# A minibinder against a Microgenomates ATP-cone protein

The binder covered two helical patches on its target, an ATP-cone domain-containing protein from the Microgenomates group. One combined basic and small nonpolar side chains, and the other was rich in aromatics. The binder's tail reached toward the neighbouring strands.

Target sequence: MNLQVIKRDGSIEEYSEFKIIRVMIAAGLKPDKAQSLTHLITKLLKSNSPLRVSSLEIRDKVIQELKKIDKDVVNLYSWYEKTKE

Starting binder, 85 residues: NDEEKSKKQQQNFMLRMLYSMIEELEEKNTEKSKEAIKKLENFIDKIKKSDDMKEKFLELKDLVEEIAENGGGDFEDFADFFLLF

The predicted pose of the binder on its target:
């Protein structure tokens, strides 16, 4: 059973690593790194909340991990997330 | 300067997203996917000529939703490119 994501508008969708990986690659991360980093993030999210996670929690965890990797990538990801507000 | 670098990085982000979408649509190889590809290619030209990347990102979101709606069930996953939760 996969995580359920509570979106900003209150609707629910199934968690997808593919969506996260795609945005990371667009932000400039190499595909292999985007895949491995997203897999790590998924494990961290599931260990904290195995059934349900908010989109804001996903955003915060992604930003936290990207800060360790590449300043330009995290800046682009953050810009992208702000366009949703 | 930092502002010009940031704008170039945002432009590159959207171009990478657009090329990823086109590649996915090319795999479908239908009349509707070919039509969608042309719309995305025209939008790439608009991005290259624009100074306002936030405005273009919002326009791209609308275009992607239009493409997904016109494609019906074949394209339902396509609209999720932009909705990272």
């Amino acid at each position: 059973m996969n995580l359920q994501v509570i979106k900003r508008d209150g609707s629910i969708e199934e968690y997808s690593e593919f969506k996260i990986i795609r945005v990371m690659i667009a932000a400039g991360l190499k595909p292999d790194k985007a895949q491995s980093l997203t897999h790590l993030i998924t494990k961290l999210l599931k260990s904290n909340s195995p059934l349900r996670v908010s989109s804001l929690e996903i955003r915060d965890k992604v930003i936290q991990e990207l800060k360790k990797i590449d300043k330009d990538v995290v800046n682009l990801y953050s810009w992208y997330e702000k366009t949703k507000e | 300067n930092d502002e010009e670098k940031s704008k170039k990085q945002q432009q590159n982000f959207m171009l990478r997203m657009l090329y990823s979408m086109i590649e996915e649509l090319e795999e479908k190889n239908t009349e509707k996917s070919k039509e969608a590809i042309k719309k995305l290619e025209n939008f790439i030209d608009k991005i290259k000529k624009s100074d306002d990347m936030k405005e273009k990102f919002l326009e791209l979101k609308d275009l992607v939703e239009e493409i997904a709606e016109n494609g019906g069930g074949d394209f339902e996953d396509f609209a999720d490119f932009f909705l990272l939760f």

Binder helix 1 spanned both patches, from target Arg22 and Ala26 to Trp79 and Tyr80, with support from helices 3 and 4. All structures and binding outcomes here were computed rather than measured. Each mutant was made from the running best binder, initially the starting design, and compared with it.

## Lys5Asp, Phe13Ser and Phe81Leu

Binder Lys5 grazed target Asp72, Phe81 lay against target Arg22, and Phe13 nestled among target Val23, Ala26, Ala27, Trp79 and Tyr80. Against this target, the mutant was a worse predicted binder than the running best. The pose changed, with Ser13 hydrogen-bonding to the target's Arg22 backbone and Leu81 making no lasting contact. Serine was probably too small to bridge both patches.

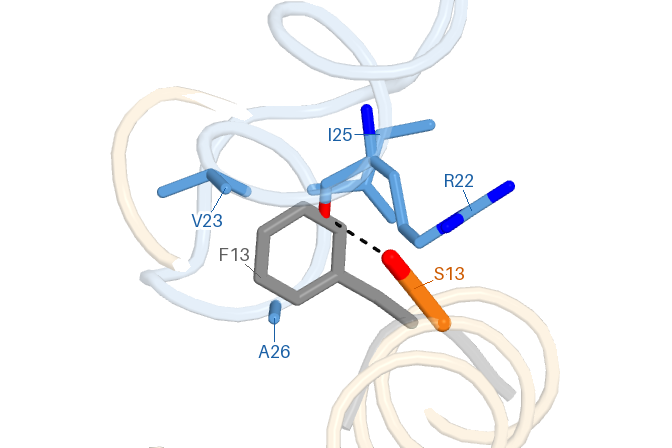
Phe13Ser, with the old binder laid onto the new pose, shows the old side chain in gray, the new in orange, and target Arg22, Val23, Ile25 and Ala26 in blue. Dashes in these pictures mark polar contacts in a single prediction; the discussion ignores those that don't recur across predictions.

## Gln10Val, Phe13Met and Asp80Tyr

Near the bridging Phe13, binder Gln10 touched target Trp79, while Asp80 in helix 4 formed a salt bridge with target Lys19. Owing to these mutations, the modelled complex weakened greatly. No reliable pose emerged, possibly because flexible methionine could not replace a flat ring.

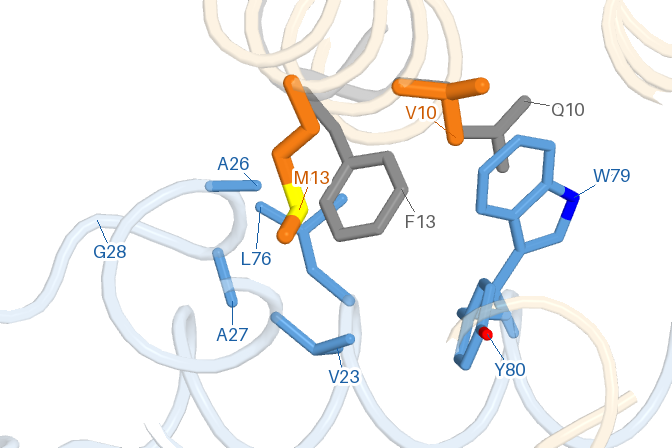
Phe13Met and Gln10Val are laid onto the earlier pose near target Val23, Ala26, Trp79 and Tyr80.

## Arg16Asp and Glu24Leu

On binder helix 1, Arg16 hydrogen-bonded to the target's Ala26 backbone and Glu24 paired with target Arg22. The mutations seemed to hurt predicted binding severely. The binder's placement became uncertain, plausibly because aspartate cannot donate that hydrogen bond and leucine cannot form a salt bridge.

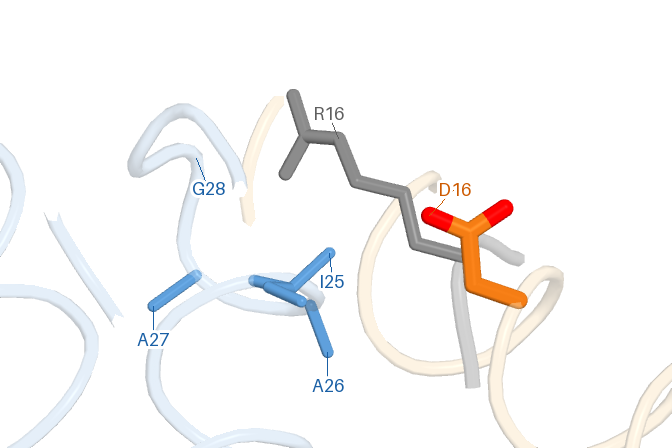
Arg16Asp is shown beside target Ile25, Ala26, Ala27 and Gly28.

## Gln10Met, Glu24Leu and Asp80Asn

Binder Gln10 rested on target Trp79, while Glu24 and Asp80 paired with target Arg22 and Lys19, respectively. Carrying these mutations, the binder was predicted to be far weaker than the running best. It found no dependable pose, and removing two acids opposite a basic patch may have contributed.

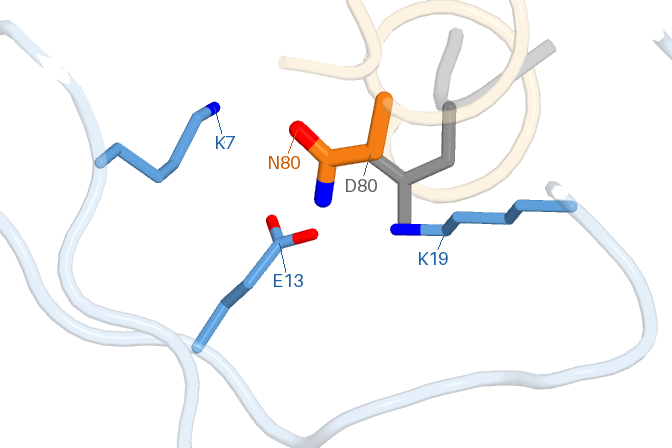
Asp80Asn appears with target Lys7, Glu13 and Lys19.

## Gln9Arg, Arg16Tyr and Phe82Thr

Binder Gln9 touched target Leu76, Arg16 held the target's Ala26 backbone, and the Phe82 backbone hydrogen-bonded to target Tyr80. In the prediction, the mutations rendered the binder much less sticky. Without a trustworthy pose, the loss of arginine's hydrogen bond was only one candidate cause.

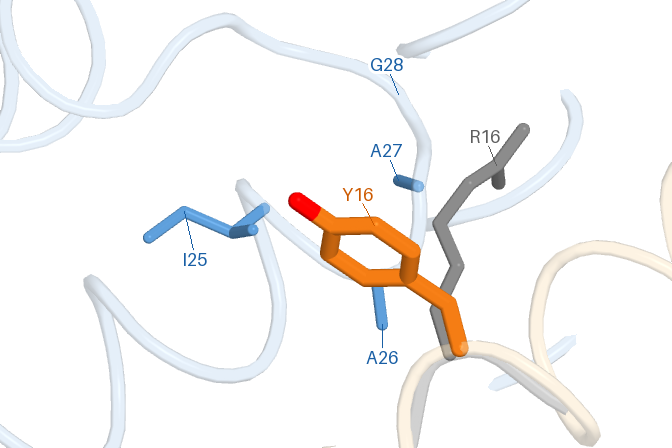
Arg16Tyr is laid onto the earlier pose beside target Ile25, Ala26 and Ala27.

## Gln10Asn and Phe81Lys

Binder Gln10 leaned on target Trp79, and Phe81 in helix 4 on target Arg22. This mutant was a far worse predicted binder than the running best. It could not be placed with confidence. Lysine may have repelled the target's arginine, or the shorter asparagine may have lacked reach.

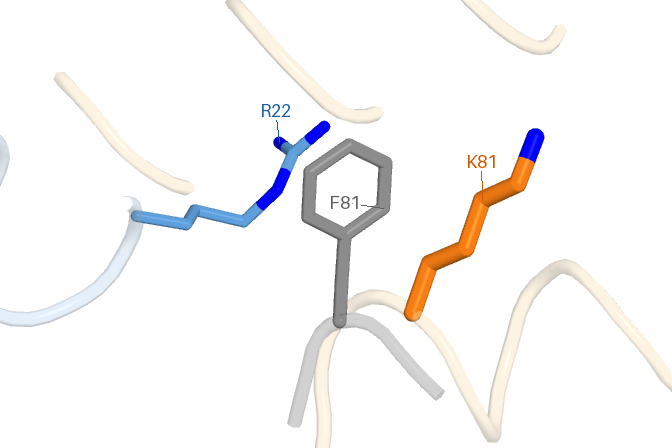
Phe81Lys is shown with target Arg22.

## Gln9Met, Asp80Ile and Leu83Phe

Binder Gln9 met target Leu76, Asp80 paired with target Lys19 near the like-charged Glu13, and Leu83 skimmed target Lys19, Tyr80 and Lys84. With these mutations, the computed complex weakened. Met9 added a contact with target Asp72, and Ile80 lay against target Lys19 and Arg22. However, binder Phe13 lost target Val23, and backbone hydrogen bonds to target Tyr80 disappeared, suggesting that the new packing disturbed the fit elsewhere.

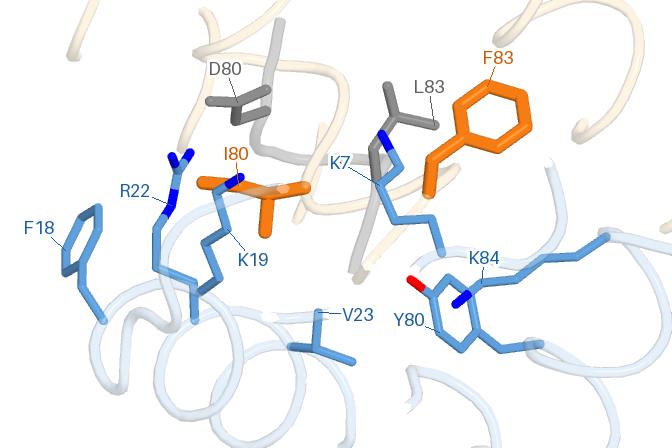
Asp80Ile and Leu83Phe appear among target Lys19, Arg22, Tyr80 and Lys84.

## Lys5Arg, Phe13Ile and Phe85Met

Binder Lys5 brushed target Asp72, Phe13 joined the two patches, and the terminal Phe85 sat in a pocket that included target Val5, Tyr15, Ile20 and Ile58. The combination appeared very damaging to predicted binding. No convincing pose remained, perhaps because both aromatic anchors had gone.

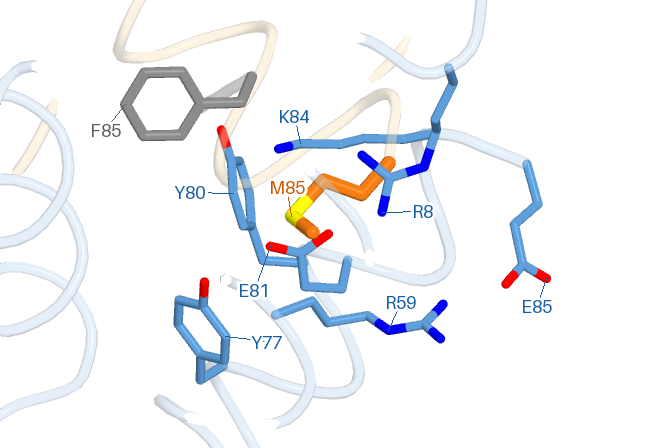
Phe85Met is laid onto the earlier pose, with target Arg8, Arg59, Tyr77 and Tyr80 drawn.

## Phe13Trp, Phe82Leu and Phe85Val

Binder Phe13 and Phe85 filled their nonpolar sites, and the Phe82 backbone bonded to target Tyr80. With these replacements, the binder was expected to be much weaker than the running best. Its position was unresolved. Tryptophan may have been too bulky for one site and valine too small for the other.

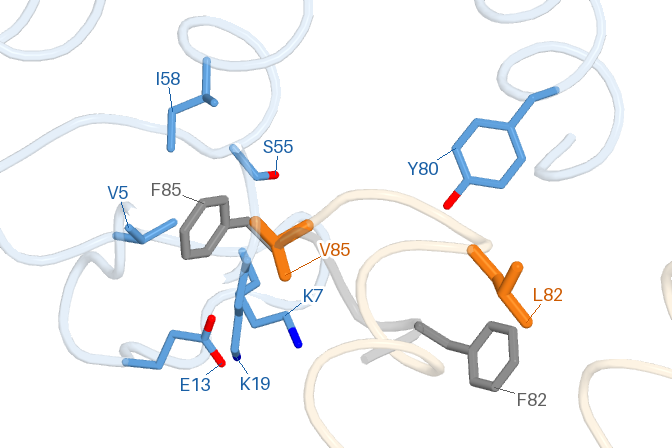
Phe85Val and Phe82Leu are shown with target Val5, Lys19, Ile58 and Tyr80.

## Phe81Glu and Leu84Gly

Binder Phe81 lay on target Arg22. Leu84, in the binder's tail, contacted target Lys19, Ile20, Val23, Tyr77 and Tyr80, and its backbone bonded to target Tyr80 and Lys84. The mutations made the modelled binder stickier, and both were carried forward.

Glu81 formed a salt bridge with target Arg22, while Gly84 kept only glancing contacts. Binder helix 1 gained contacts with target Ile25, Asp72 and Leu76, although binder Phe82 lost its backbone bond. Charge pairing and a more flexible tail may have outweighed the lost leucine packing, but neither mutation was tested alone.

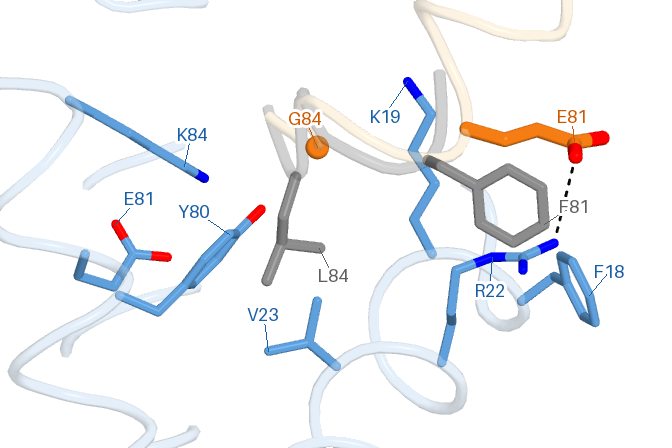
Leu84Gly and Phe81Glu appear with target Lys19, Arg22, Tyr80 and Lys84.

## Phe13Thr and Phe82Tyr

In the new running best, binder Phe13 also reached target Leu76, and Phe82 rested against target Arg22. The mutant was a far worse predicted binder. It had no credible pose, and small, polar threonine was probably a poor filler for the space between the patches, though the tyrosine could also have mattered.

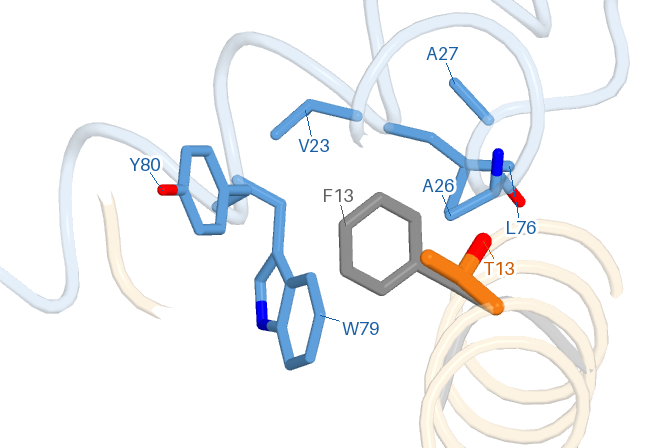
Phe13Thr is laid onto the earlier pose among target Val23, Leu76, Trp79 and Tyr80.

## Asn12Ala, Ala68Lys and Asp77Asn

These residues, on binder helices 1, 3 and 4, had no persistent target contact. The predicted complex stayed about as strong as before, and the mutations were not kept. The replacements also stayed clear of the target. Binder Asp80 lost its salt bridge with target Lys19, hinting that this pair was dispensable.

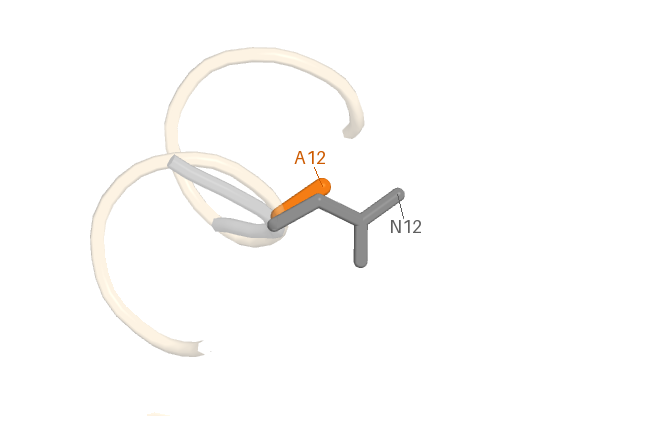
Asn12Ala is shown with no target residue close enough to draw.

## Phe13Gln and Phe57Met

Binder Phe13 shared target Trp79 and Tyr80 with Phe57 of helix 3, which also touched target Thr83. The pair seemed to hurt computed binding badly. No pose was well supported. Burying a polar amide at position 13 was a plausible cost, although this mutant could not separate the two mutations.

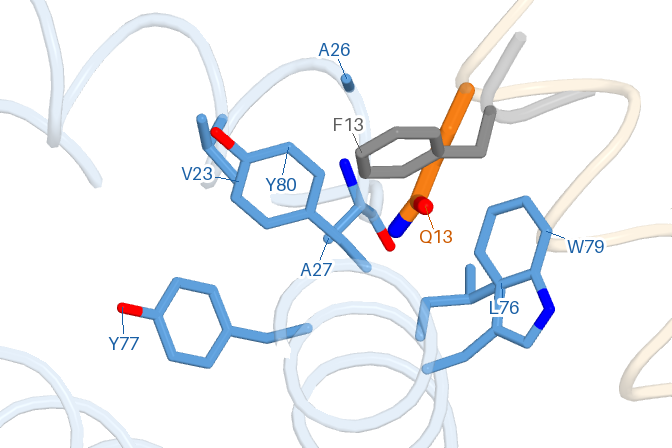
Phe13Gln is laid onto the earlier pose near target Val23, Ala27, Trp79 and Tyr80.

## Arg16Ala, Lys54Tyr and Glu81Ile

Binder Arg16 bonded to the target backbone at Ile25 and Ala26, Lys54 grazed target Trp79, and Glu81 paired with target Arg22. Carrying the three mutations, the binder was predicted to be far weaker. Ala16 hardly reached target Ala26. Tyr54 met target Lys82 and Thr83, and Ile81 met target Arg22, Val23 and Tyr80. These contacts apparently could not repay the lost hydrogen bonds and salt bridge.

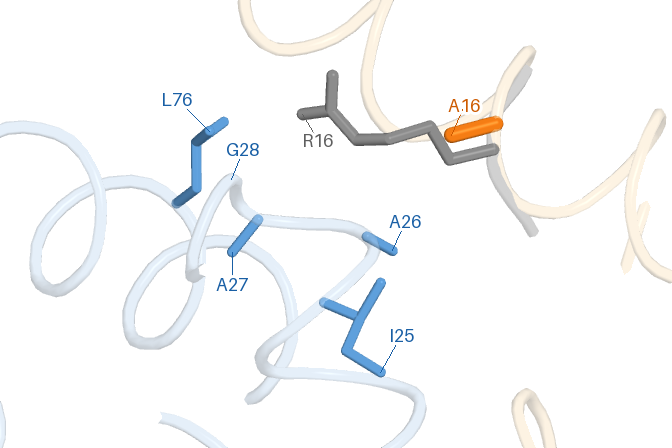
Arg16Ala appears beside target Ile25, Ala26 and Leu76.

## Ser20Ala, Met53Pro and Phe57Met

Binder Ser20 hydrogen-bonded to target Arg22, Met53 brushed target Trp79, and Phe57 covered target Trp79, Tyr80 and Thr83. The mutations rendered the binder much stickier in the prediction, and all three were carried forward.

Met57 kept the same partners, while Ala20 and Pro53 touched the target only lightly. Binder Gln10 gained a hydrogen bond to target Trp79, and binder Met17 and Glu81 settled against target Tyr80 and Arg22, respectively. Links to target Asp72 and the Ile25 backbone were lost. The helices may have seated better on the aromatic patch, but the contacts did not explain the size of the gain.

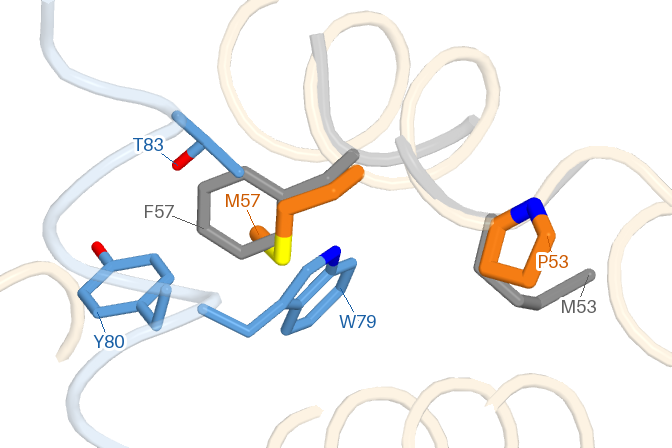
Phe57Met and Met53Pro are shown with target Trp79, Tyr80 and Thr83.

## Gln10Met, Glu81Lys and Phe82Pro

Binder Gln10 contacted target Leu76 and Trp79, Glu81 met target Phe18 and Arg22, and Phe82 leaned on that same arginine. The mutant was a much worse predicted binder than the running best. No firm pose emerged. A lost hydrogen bond, a reversed charge and a proline in helix 4 were all possible causes.

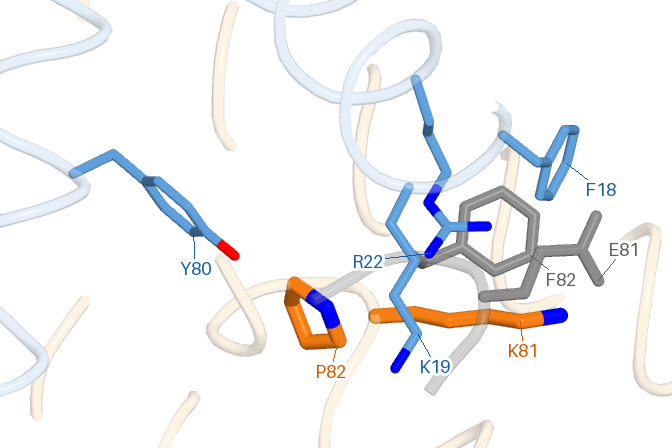
Glu81Lys and Phe82Pro appear with target Phe18, Lys19, Arg22 and Tyr80.

## Asp62Ala and Asp77Asn

Neither aspartate, on binder helices 3 and 4, touched the target consistently. The modelled complex held about as well as before, and the running best stood. The replacements made no lasting contact either, which probably explained why they mattered little.

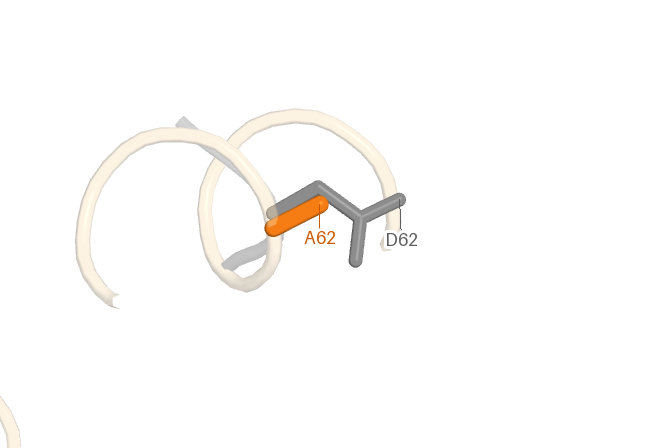
Asp62Ala is shown with no target residue within drawing distance.

## The overall best and what the target wanted

The best design carried Ser20Ala, Met53Pro, Phe57Met, Phe81Glu and Leu84Gly. It was predicted to bind far better than the start, with a confidently modelled interface.

Final sequence: NDEEKSKKQQQNFMLRMLYAMIEELEEKNTEKSKEAIKKLENFIDKIKKSDDPKEKMLELKDLVEEIAENGGGDFEDFADEFLGF

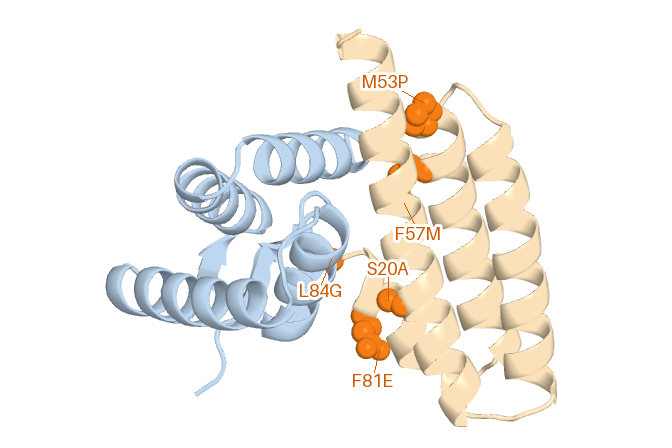
The whole final complex shows the target in pale blue, the binder in pale orange and the side chains that differ from the start as orange spheres.

Because mutations always came in groups, preferences at single positions remained inferences. The predictions favored phenylalanine at binder position 13, between the helical patches, and at 85, in the pocket by target Val5 and Ile58. They favored binder Glu24 and Glu81 around target Arg22, with Phe82 alongside, and binder Arg16 as a donor to the target's Ala26 backbone. Target Trp79 and Tyr80 suited the binder's hydrogen-bonding Gln10 and flexible, nonpolar Met17 and Met57, in a design that also held Ala20, Pro53 and Gly84.

The predictions disfavored every combination that replaced binder Gln10, Phe13, Arg16 or Phe85, removed an acid paired with target Arg22, or put lysine at binder position 81. Mutations away from the interface offered no clear gain.